The target is a thioredoxin domain-containing protein from Globisporangium.

Target sequence: MSGDSFLKGVELINAKGDTIQGDVAVRDKVVALFFSAEWCPYCRDFLPALKKFYEEANAETPQLEIVLVSSDNSSEEHFAYLKDKQGPWWSIPFEGTLRTELKLKYETAARKELQEIGLVERKGGLPSLLIVTQAGDVVDRNGVEAVEKDGIKALEKWL

Starting minibinder: QVPSVPAAQLAALRELLKESAVSLPRPSPAYRRRMRLIDRAEAGRGSEAEERELRQAIRDIVRYEENEHGASSSGALRALKELLQ

Here is the predicted structure of the unmutated complex.
């Protein structure tokens, strides 16, 4: 019996402006939180590998969902990043408090955000790809390395 | 003709790229490409296209440093910003 999703009651958005309930989006999938920003060239460097991973993971049946947690400077920059550079996955809305809550919960943010959100020391910067359970518990904090090193084989250890 | 990136800016770019890479588990293909461009430019062997790519990398890194570190500034960042003026 699966527990409640930590995204229950959250509305996610995509590059087309579609919305979905967060628990529906991630149901029965490996969940990856992607901490990223368009101004970060290292995040952009990672995107080709992440897109390939996403496509391969979902080629037969949906097995992986990626949710962007943006550190962009405005909603306009966030949506442009979604539209122009991200893959066909979902994002936490720019507005509201959830972006900050997730950055605090997972201690993962851009360095300049630390003071703004009240985080003394981060466990990770940008890019970070965190694999979490439906309840939001961390399975693997090193998803960037896993995807770059192992490609689709990384998925096997998270299923 | 695209002028060569001066030695001071090449050194500054190398410094900032290395600092950013410390937290990464392994160098990306993009990181290795940027280092090769710097090496070639230092040796006087960079093509005009490579010099344009290097200037784009400088713009990217300046934007990154300003966003990642906020108001803080380093000598390396200042050197790169002087090139872009």

All structures and changes in binding described here were computed, not measured in the lab.

## Mutant 1

The binder received A30->I, D60->A and E68->D. A30 had rested on target D45, while D60 touched target P41 and formed a salt bridge with R44. E68 packed against target W39, paired with R111 and R122, and hydrogen-bonded to the backbone of R111 and K112.

The combination was predicted to be severely damaging, with no reliable bound structure. Losing one acid and shortening another may have undone the charge pairing.

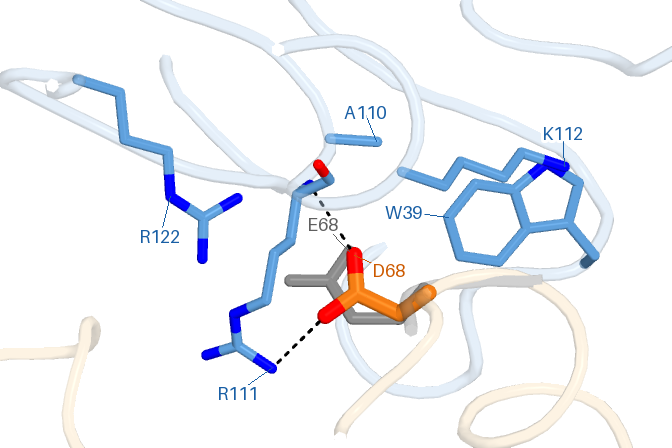
E68->D near target W39, R111 and R122, with the old side chain gray, the new one orange and target residues blue. Dashes in these pictures mark polar contacts in a single prediction; the discussion ignores those that don't recur across predictions.

## Mutant 2

P25->V replaced a loop proline lying against target E145, and D60->F replaced the partner of target R44.

This was a far poorer predicted binder that could not be placed with confidence. Phenylalanine cannot form a salt bridge, and valine may have loosened the loop.

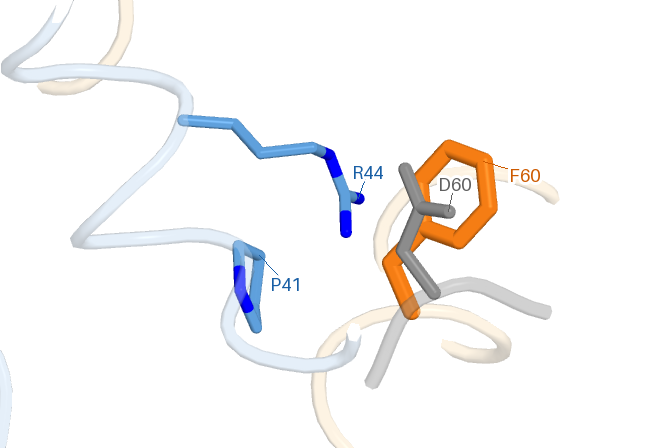
D60->F beside target P41 and R44.

## Mutant 3

R34->I came with N67->W. R34 had formed a salt bridge with target D45, and N67 had touched target W39 and hydrogen-bonded to N73 and K112.

The pair was computed to be strongly unfavorable, leaving the binding mode uncertain. The missing charge or the bulky tryptophan could have been responsible.

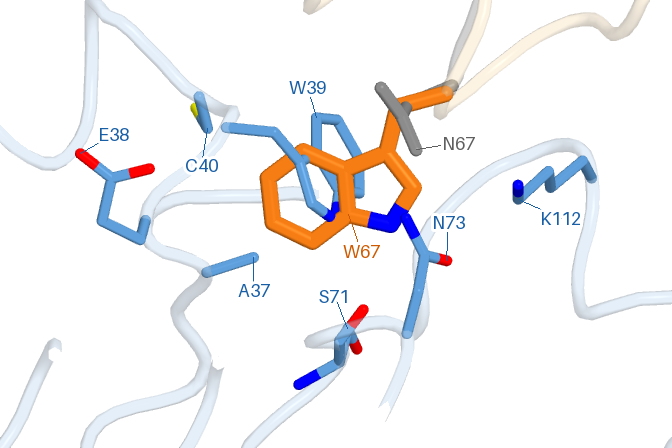
N67->W, laid onto the template's pose, near target W39, N73 and K112.

## Mutant 4

L16->F enlarged a residue that only grazed target Y42, while E68->A trimmed the glutamate serving target R111 and R122.

Predicted binding fell sharply, and no convincing complex emerged. Alanine offers neither charge nor much packing surface, making it the likelier culprit.

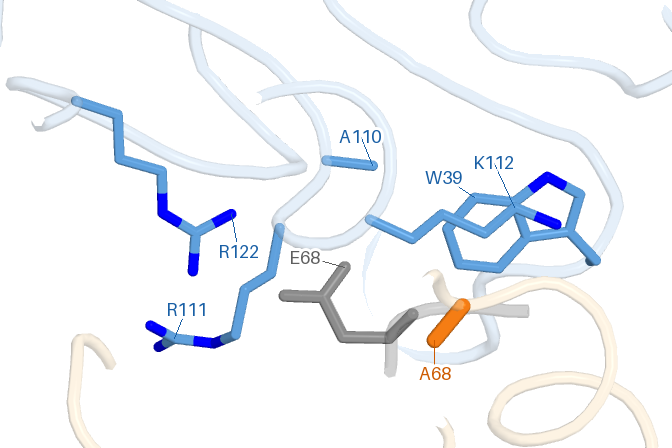
E68->A, laid onto the template's pose, near target W39, R111 and R122.

## Mutant 5

P25->M and E68->M put methionines at the contact with target E145 and at the target's arginine pair.

The changes were computed to be unfavorable. M68 still packed against target W39 and R111 but lost the salt bridges and hydrogen bonds, and M25 found no lasting partner. Binder L24 replaced L17 against target Y42, and binder R26 paired with target E148, apparently without making up for the losses.

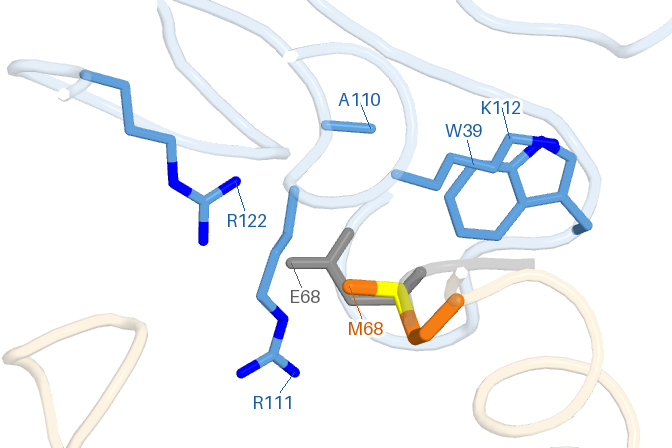
E68->M among target W39, R111, K112 and R122.

## Mutant 6

S23->E altered a serine with no regular target contact, and H69->Y replaced a histidine packed against target R111.

This was a better predicted binder and became the template. Y69 kept the R111 contact, while E23 made no steady contact in this model. A larger ring may cover arginine better, and extra negative charge may suit that basic patch, but the contacts did not settle the cause.

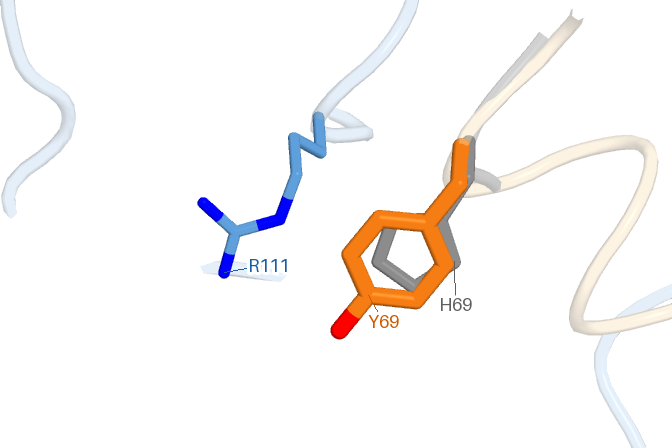
H69->Y against target R111.

## Mutant 7

The changes were R26->V, I61->Q and N67->G. R26 had pressed against the like-charged target K149, I61 had brushed target P41 and Y42, and N67 had contacted target W39, N73 and K112.

The trio was predicted to be advantageous and was carried forward. V26 lightly touched target E145, Q61 hydrogen-bonded to target Y42, and G67 held target K112 through its backbone. Binder E68 also packed against target W39. Relieved repulsion and the new hydrogen bond plausibly helped, though no change was tested alone.

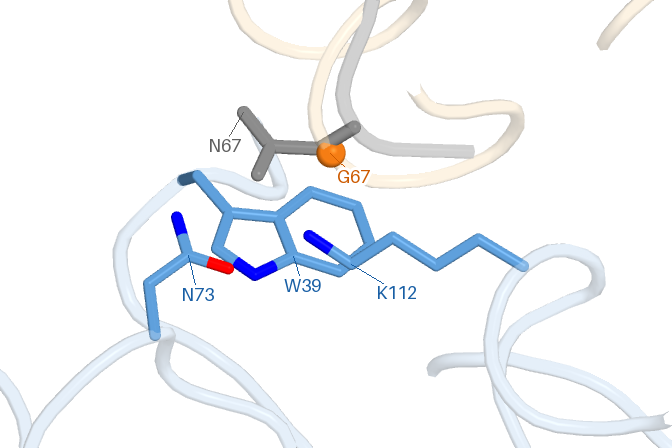
N67->G near target W39, N73 and K112.

## Mutant 8

L17->H replaced a leucine packed on target Y42, and V26->I extended the valine skimming target E145.

The pair was predicted to be tolerated, with no clear gain, so the template stayed. H17 only grazed Y42, while I26 packed against target E145 and E148. The two effects may have cancelled.

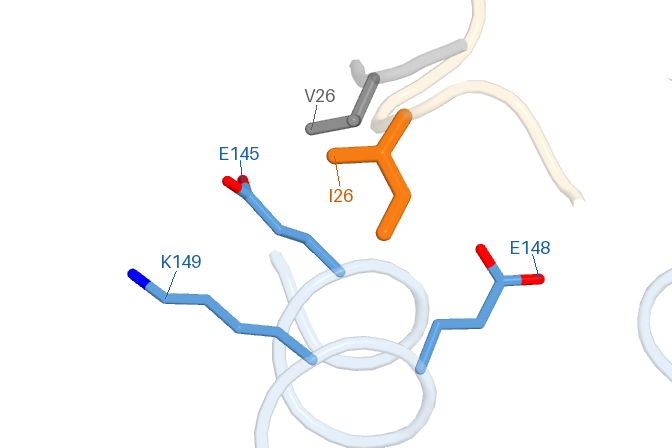
V26->I beside target E145, E148 and K149.

## Mutant 9

R63->Q was combined with Y64->E. R63 had paired with target E38 and leaned on W39, and Y64 had lain across target W39, C40, P41 and Y42.

The result was a much poorer predicted binder with no dependable placement. Glutamate is an unlikely substitute for a ring on such a nonpolar surface, and glutamine gave up a salt bridge.

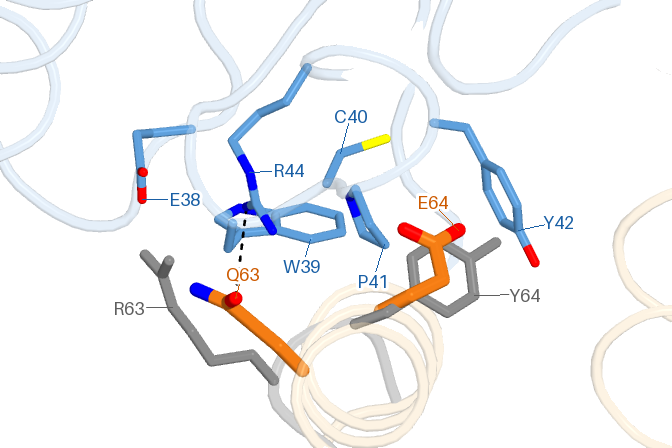
Y64->E and R63->Q facing target E38, W39, C40, P41 and Y42.

## Mutant 10

E23->Q and R34->T neutralized two charges. In the current template, E23 formed salt bridges with target R111 and R122, and R34 with target D45.

The changes were predicted to be damaging. Q23 kept just a hydrogen bond to R111, and T34 lost touch with the target. Binder S28 picked up target Y42 and D45, while P25 left target E145. Neutral contacts seemed to be weak replacements for charge pairs.

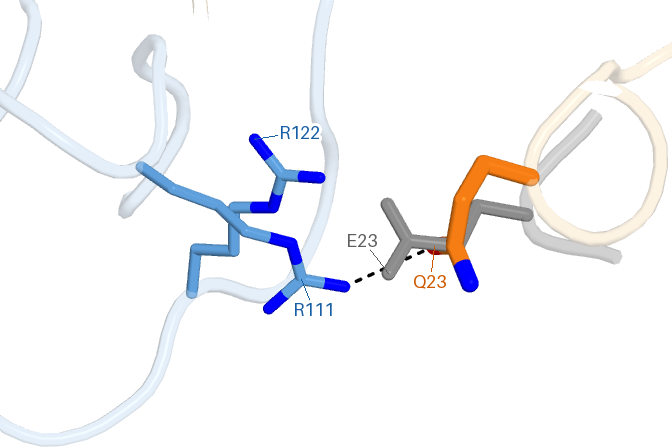
E23->Q near target R111 and R122.

## Mutant 11

E23->S restored the original serine opposite the target's arginine pair, and Y69->L replaced the ring resting on target R111.

Together they were computed to be highly unfavorable. S23 had no stable contact, and L69 just brushed target R111 and K112. Weakening both holds on R111 probably explained the drop.

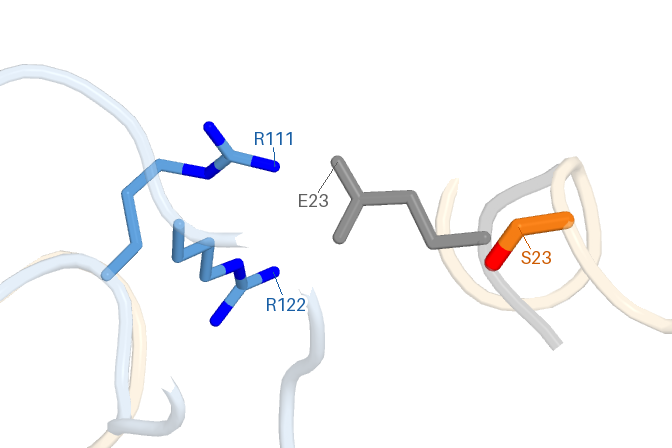
E23->S near target R111 and R122.

## Mutant 12

R34->E and E68->K reversed the charges that had paired with target D45 and R122, respectively.

This was predicted to be very damaging, and no trustworthy complex formed. In the template's arrangement, each new side chain would face a like charge, so repulsion was the likely cause.

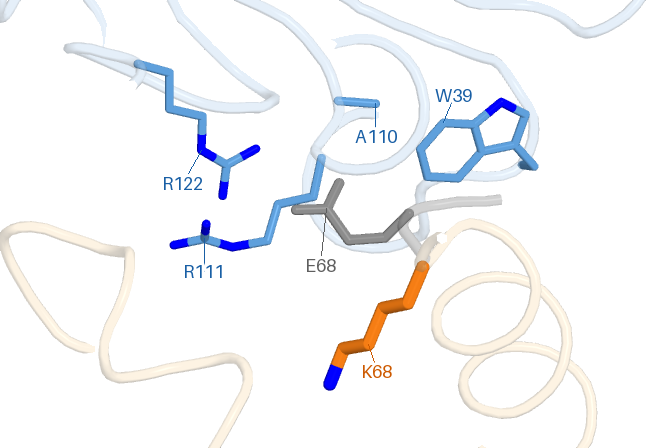
E68->K, laid onto the template's pose, near target W39, R111 and R122.

## Mutant 13

S20->A removed a hydroxyl that hydrogen-bonded to target Y42. R78->Q altered a fourth-helix residue with no steady target contact.

The pair was computed to be favorable and became the template. A20 still packed on Y42, and Q78 stayed clear. The binder's loop gained contacts: L24 with target G125, V26 with Y42 and P27 with D45. Alanine may have let the loop settle closer, although an indirect effect of Q78 remained possible.

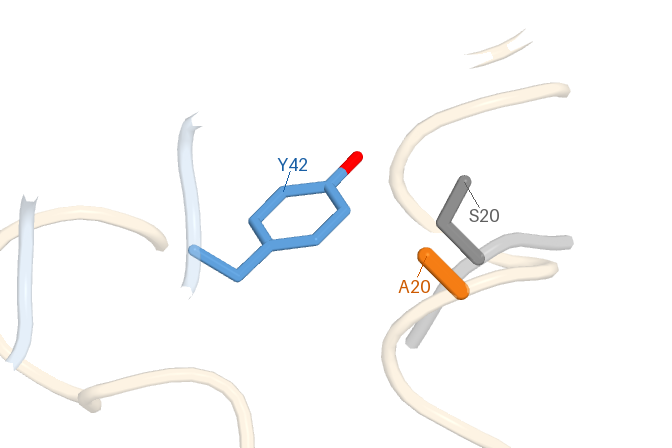
S20->A against target Y42.

## Mutant 14

L17->Q, R34->F and E68->L changed the residues contacting target Y42, target D45 and the target's W39 and arginine patch, respectively.

The mutant was a far poorer predicted binder whose position remained unresolved. Hydrophobic side chains could not replace the two salt bridges, which probably mattered most.

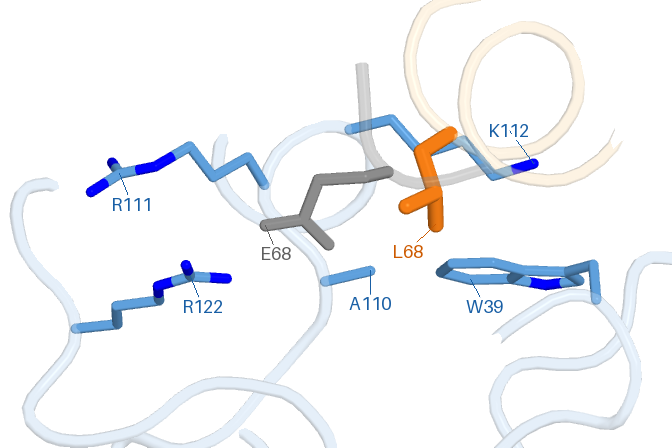
E68->L, laid onto the template's pose, near target W39, R111 and R122.

## Mutant 15

G67->N, E68->M and G70->L came together. Both glycines had lightly touched target K112, with G67 also grazing W39 and A110. E68 had bonded to target R122 and the backbone of R111 and K112.

The set was computed to be strongly unfavorable. N67 regained its hydrogen bonds, but M68 kept only packing and L70 had no lasting contact. The loop contacts gained in mutant 13 disappeared as V26 shifted to target E145 and E148. Losing E68's polar bonds again seemed a likely contributor.

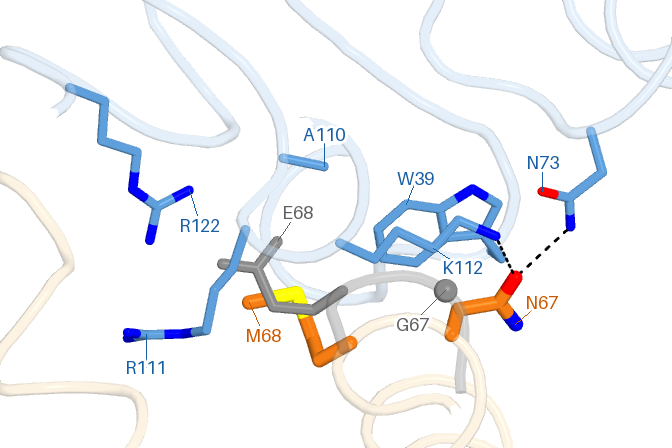
E68->M and G67->N near target W39, N73, R111, K112 and R122.

## Mutant 16

A20->I enlarged the residue against target Y42, and E68->D shortened the acid paired with target R122.

The pair was predicted to be severely damaging. Yet I20 still touched Y42, and D68 kept most of its contacts, even pairing with target R111. Binder L24 lost target G125, and P27 lost target F46 and E148. Isoleucine may have pushed the loop away, though the shorter acid could also have shifted the binder.

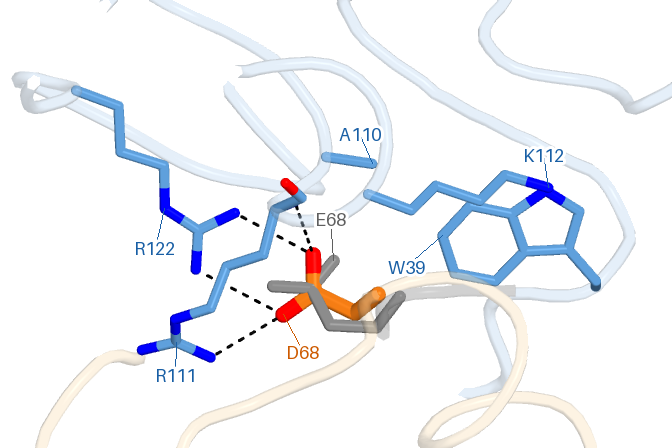
E68->D among target W39, R111, K112 and R122.

## Mutant 17

E51->R and S73->D changed a third-helix residue and a loop residue, neither in regular contact with the target.

The changes were computed to be about neutral and were not kept. Both new side chains stayed off the interface, presumably explaining the lack of effect.

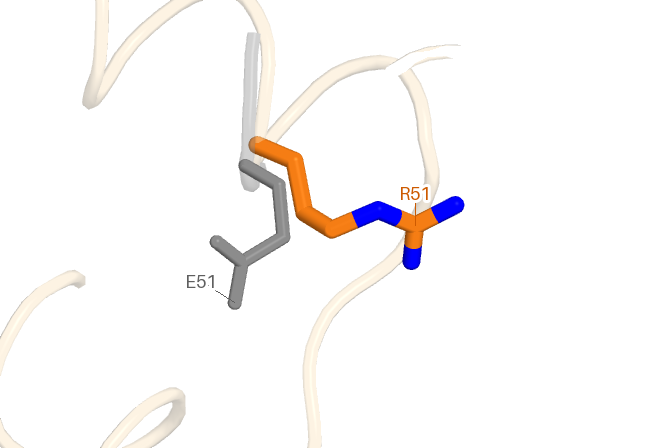
E51->R, with no target residue close enough to draw.

## Mutant 18

P25->L replaced the proline packed against target V144 and E145, and Y69->V replaced the tyrosine on target R111.

This was a much poorer predicted binder. L25 made no steady contact, V69 merely grazed target K112, and the loop contacts gained in mutant 13 were lost. Proline's rigidity and tyrosine's broad face may both have been missed.

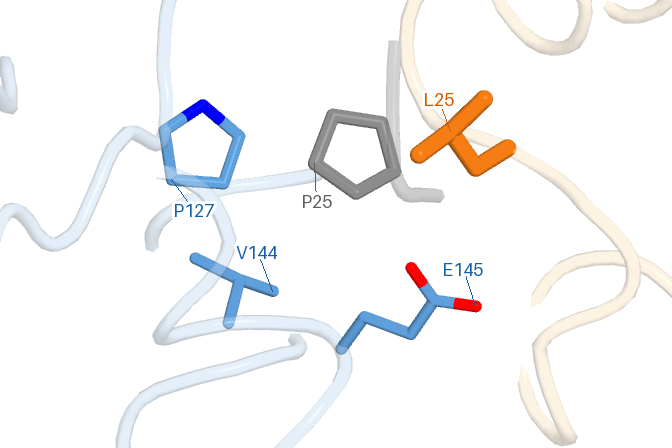
P25->L near target P127, V144 and E145.

## What the predictions favor

The best design was mutant 13, a far better predicted binder than the start. It carried S20->A, S23->E, R26->V, I61->Q, N67->G, H69->Y and R78->Q.

Final sequence: QVPSVPAAQLAALRELLKEAAVELPVPSPAYRRRMRLIDRAEAGRGSEAEERELRQAIRDQVRYEEGEYGASSSGALQALKELLQ

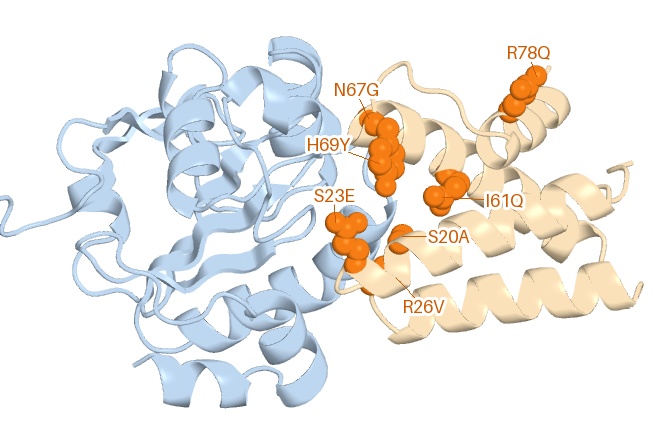
The final complex, with the target pale blue, the binder pale orange and side chains differing from the start as orange spheres.

Because changes always came in groups, each single-position preference is an inference. The predictions favor covering the target's W39 to Y42 stretch with an aromatic residue at binder position 64. Around target Y42, they favor a small side chain at 20, nonpolar packing from 17 and 26, and a hydrogen-bonding glutamine at 61. Prolines at 25 and 27 suit the loop lying against target V144, E145, F46 and E148.

Around that core, the predictions favor matched charges: binder E23 and E68 for target R111 and R122, R34 for D45, D60 for R44, and R63 for E38. Tyrosine at 69 suits target R111, and glycine fits at 67. They argue against neutralizing or reversing those charges, shortening E68, adding bulk at 20, replacing P25, or trading Y69 for an aliphatic side chain.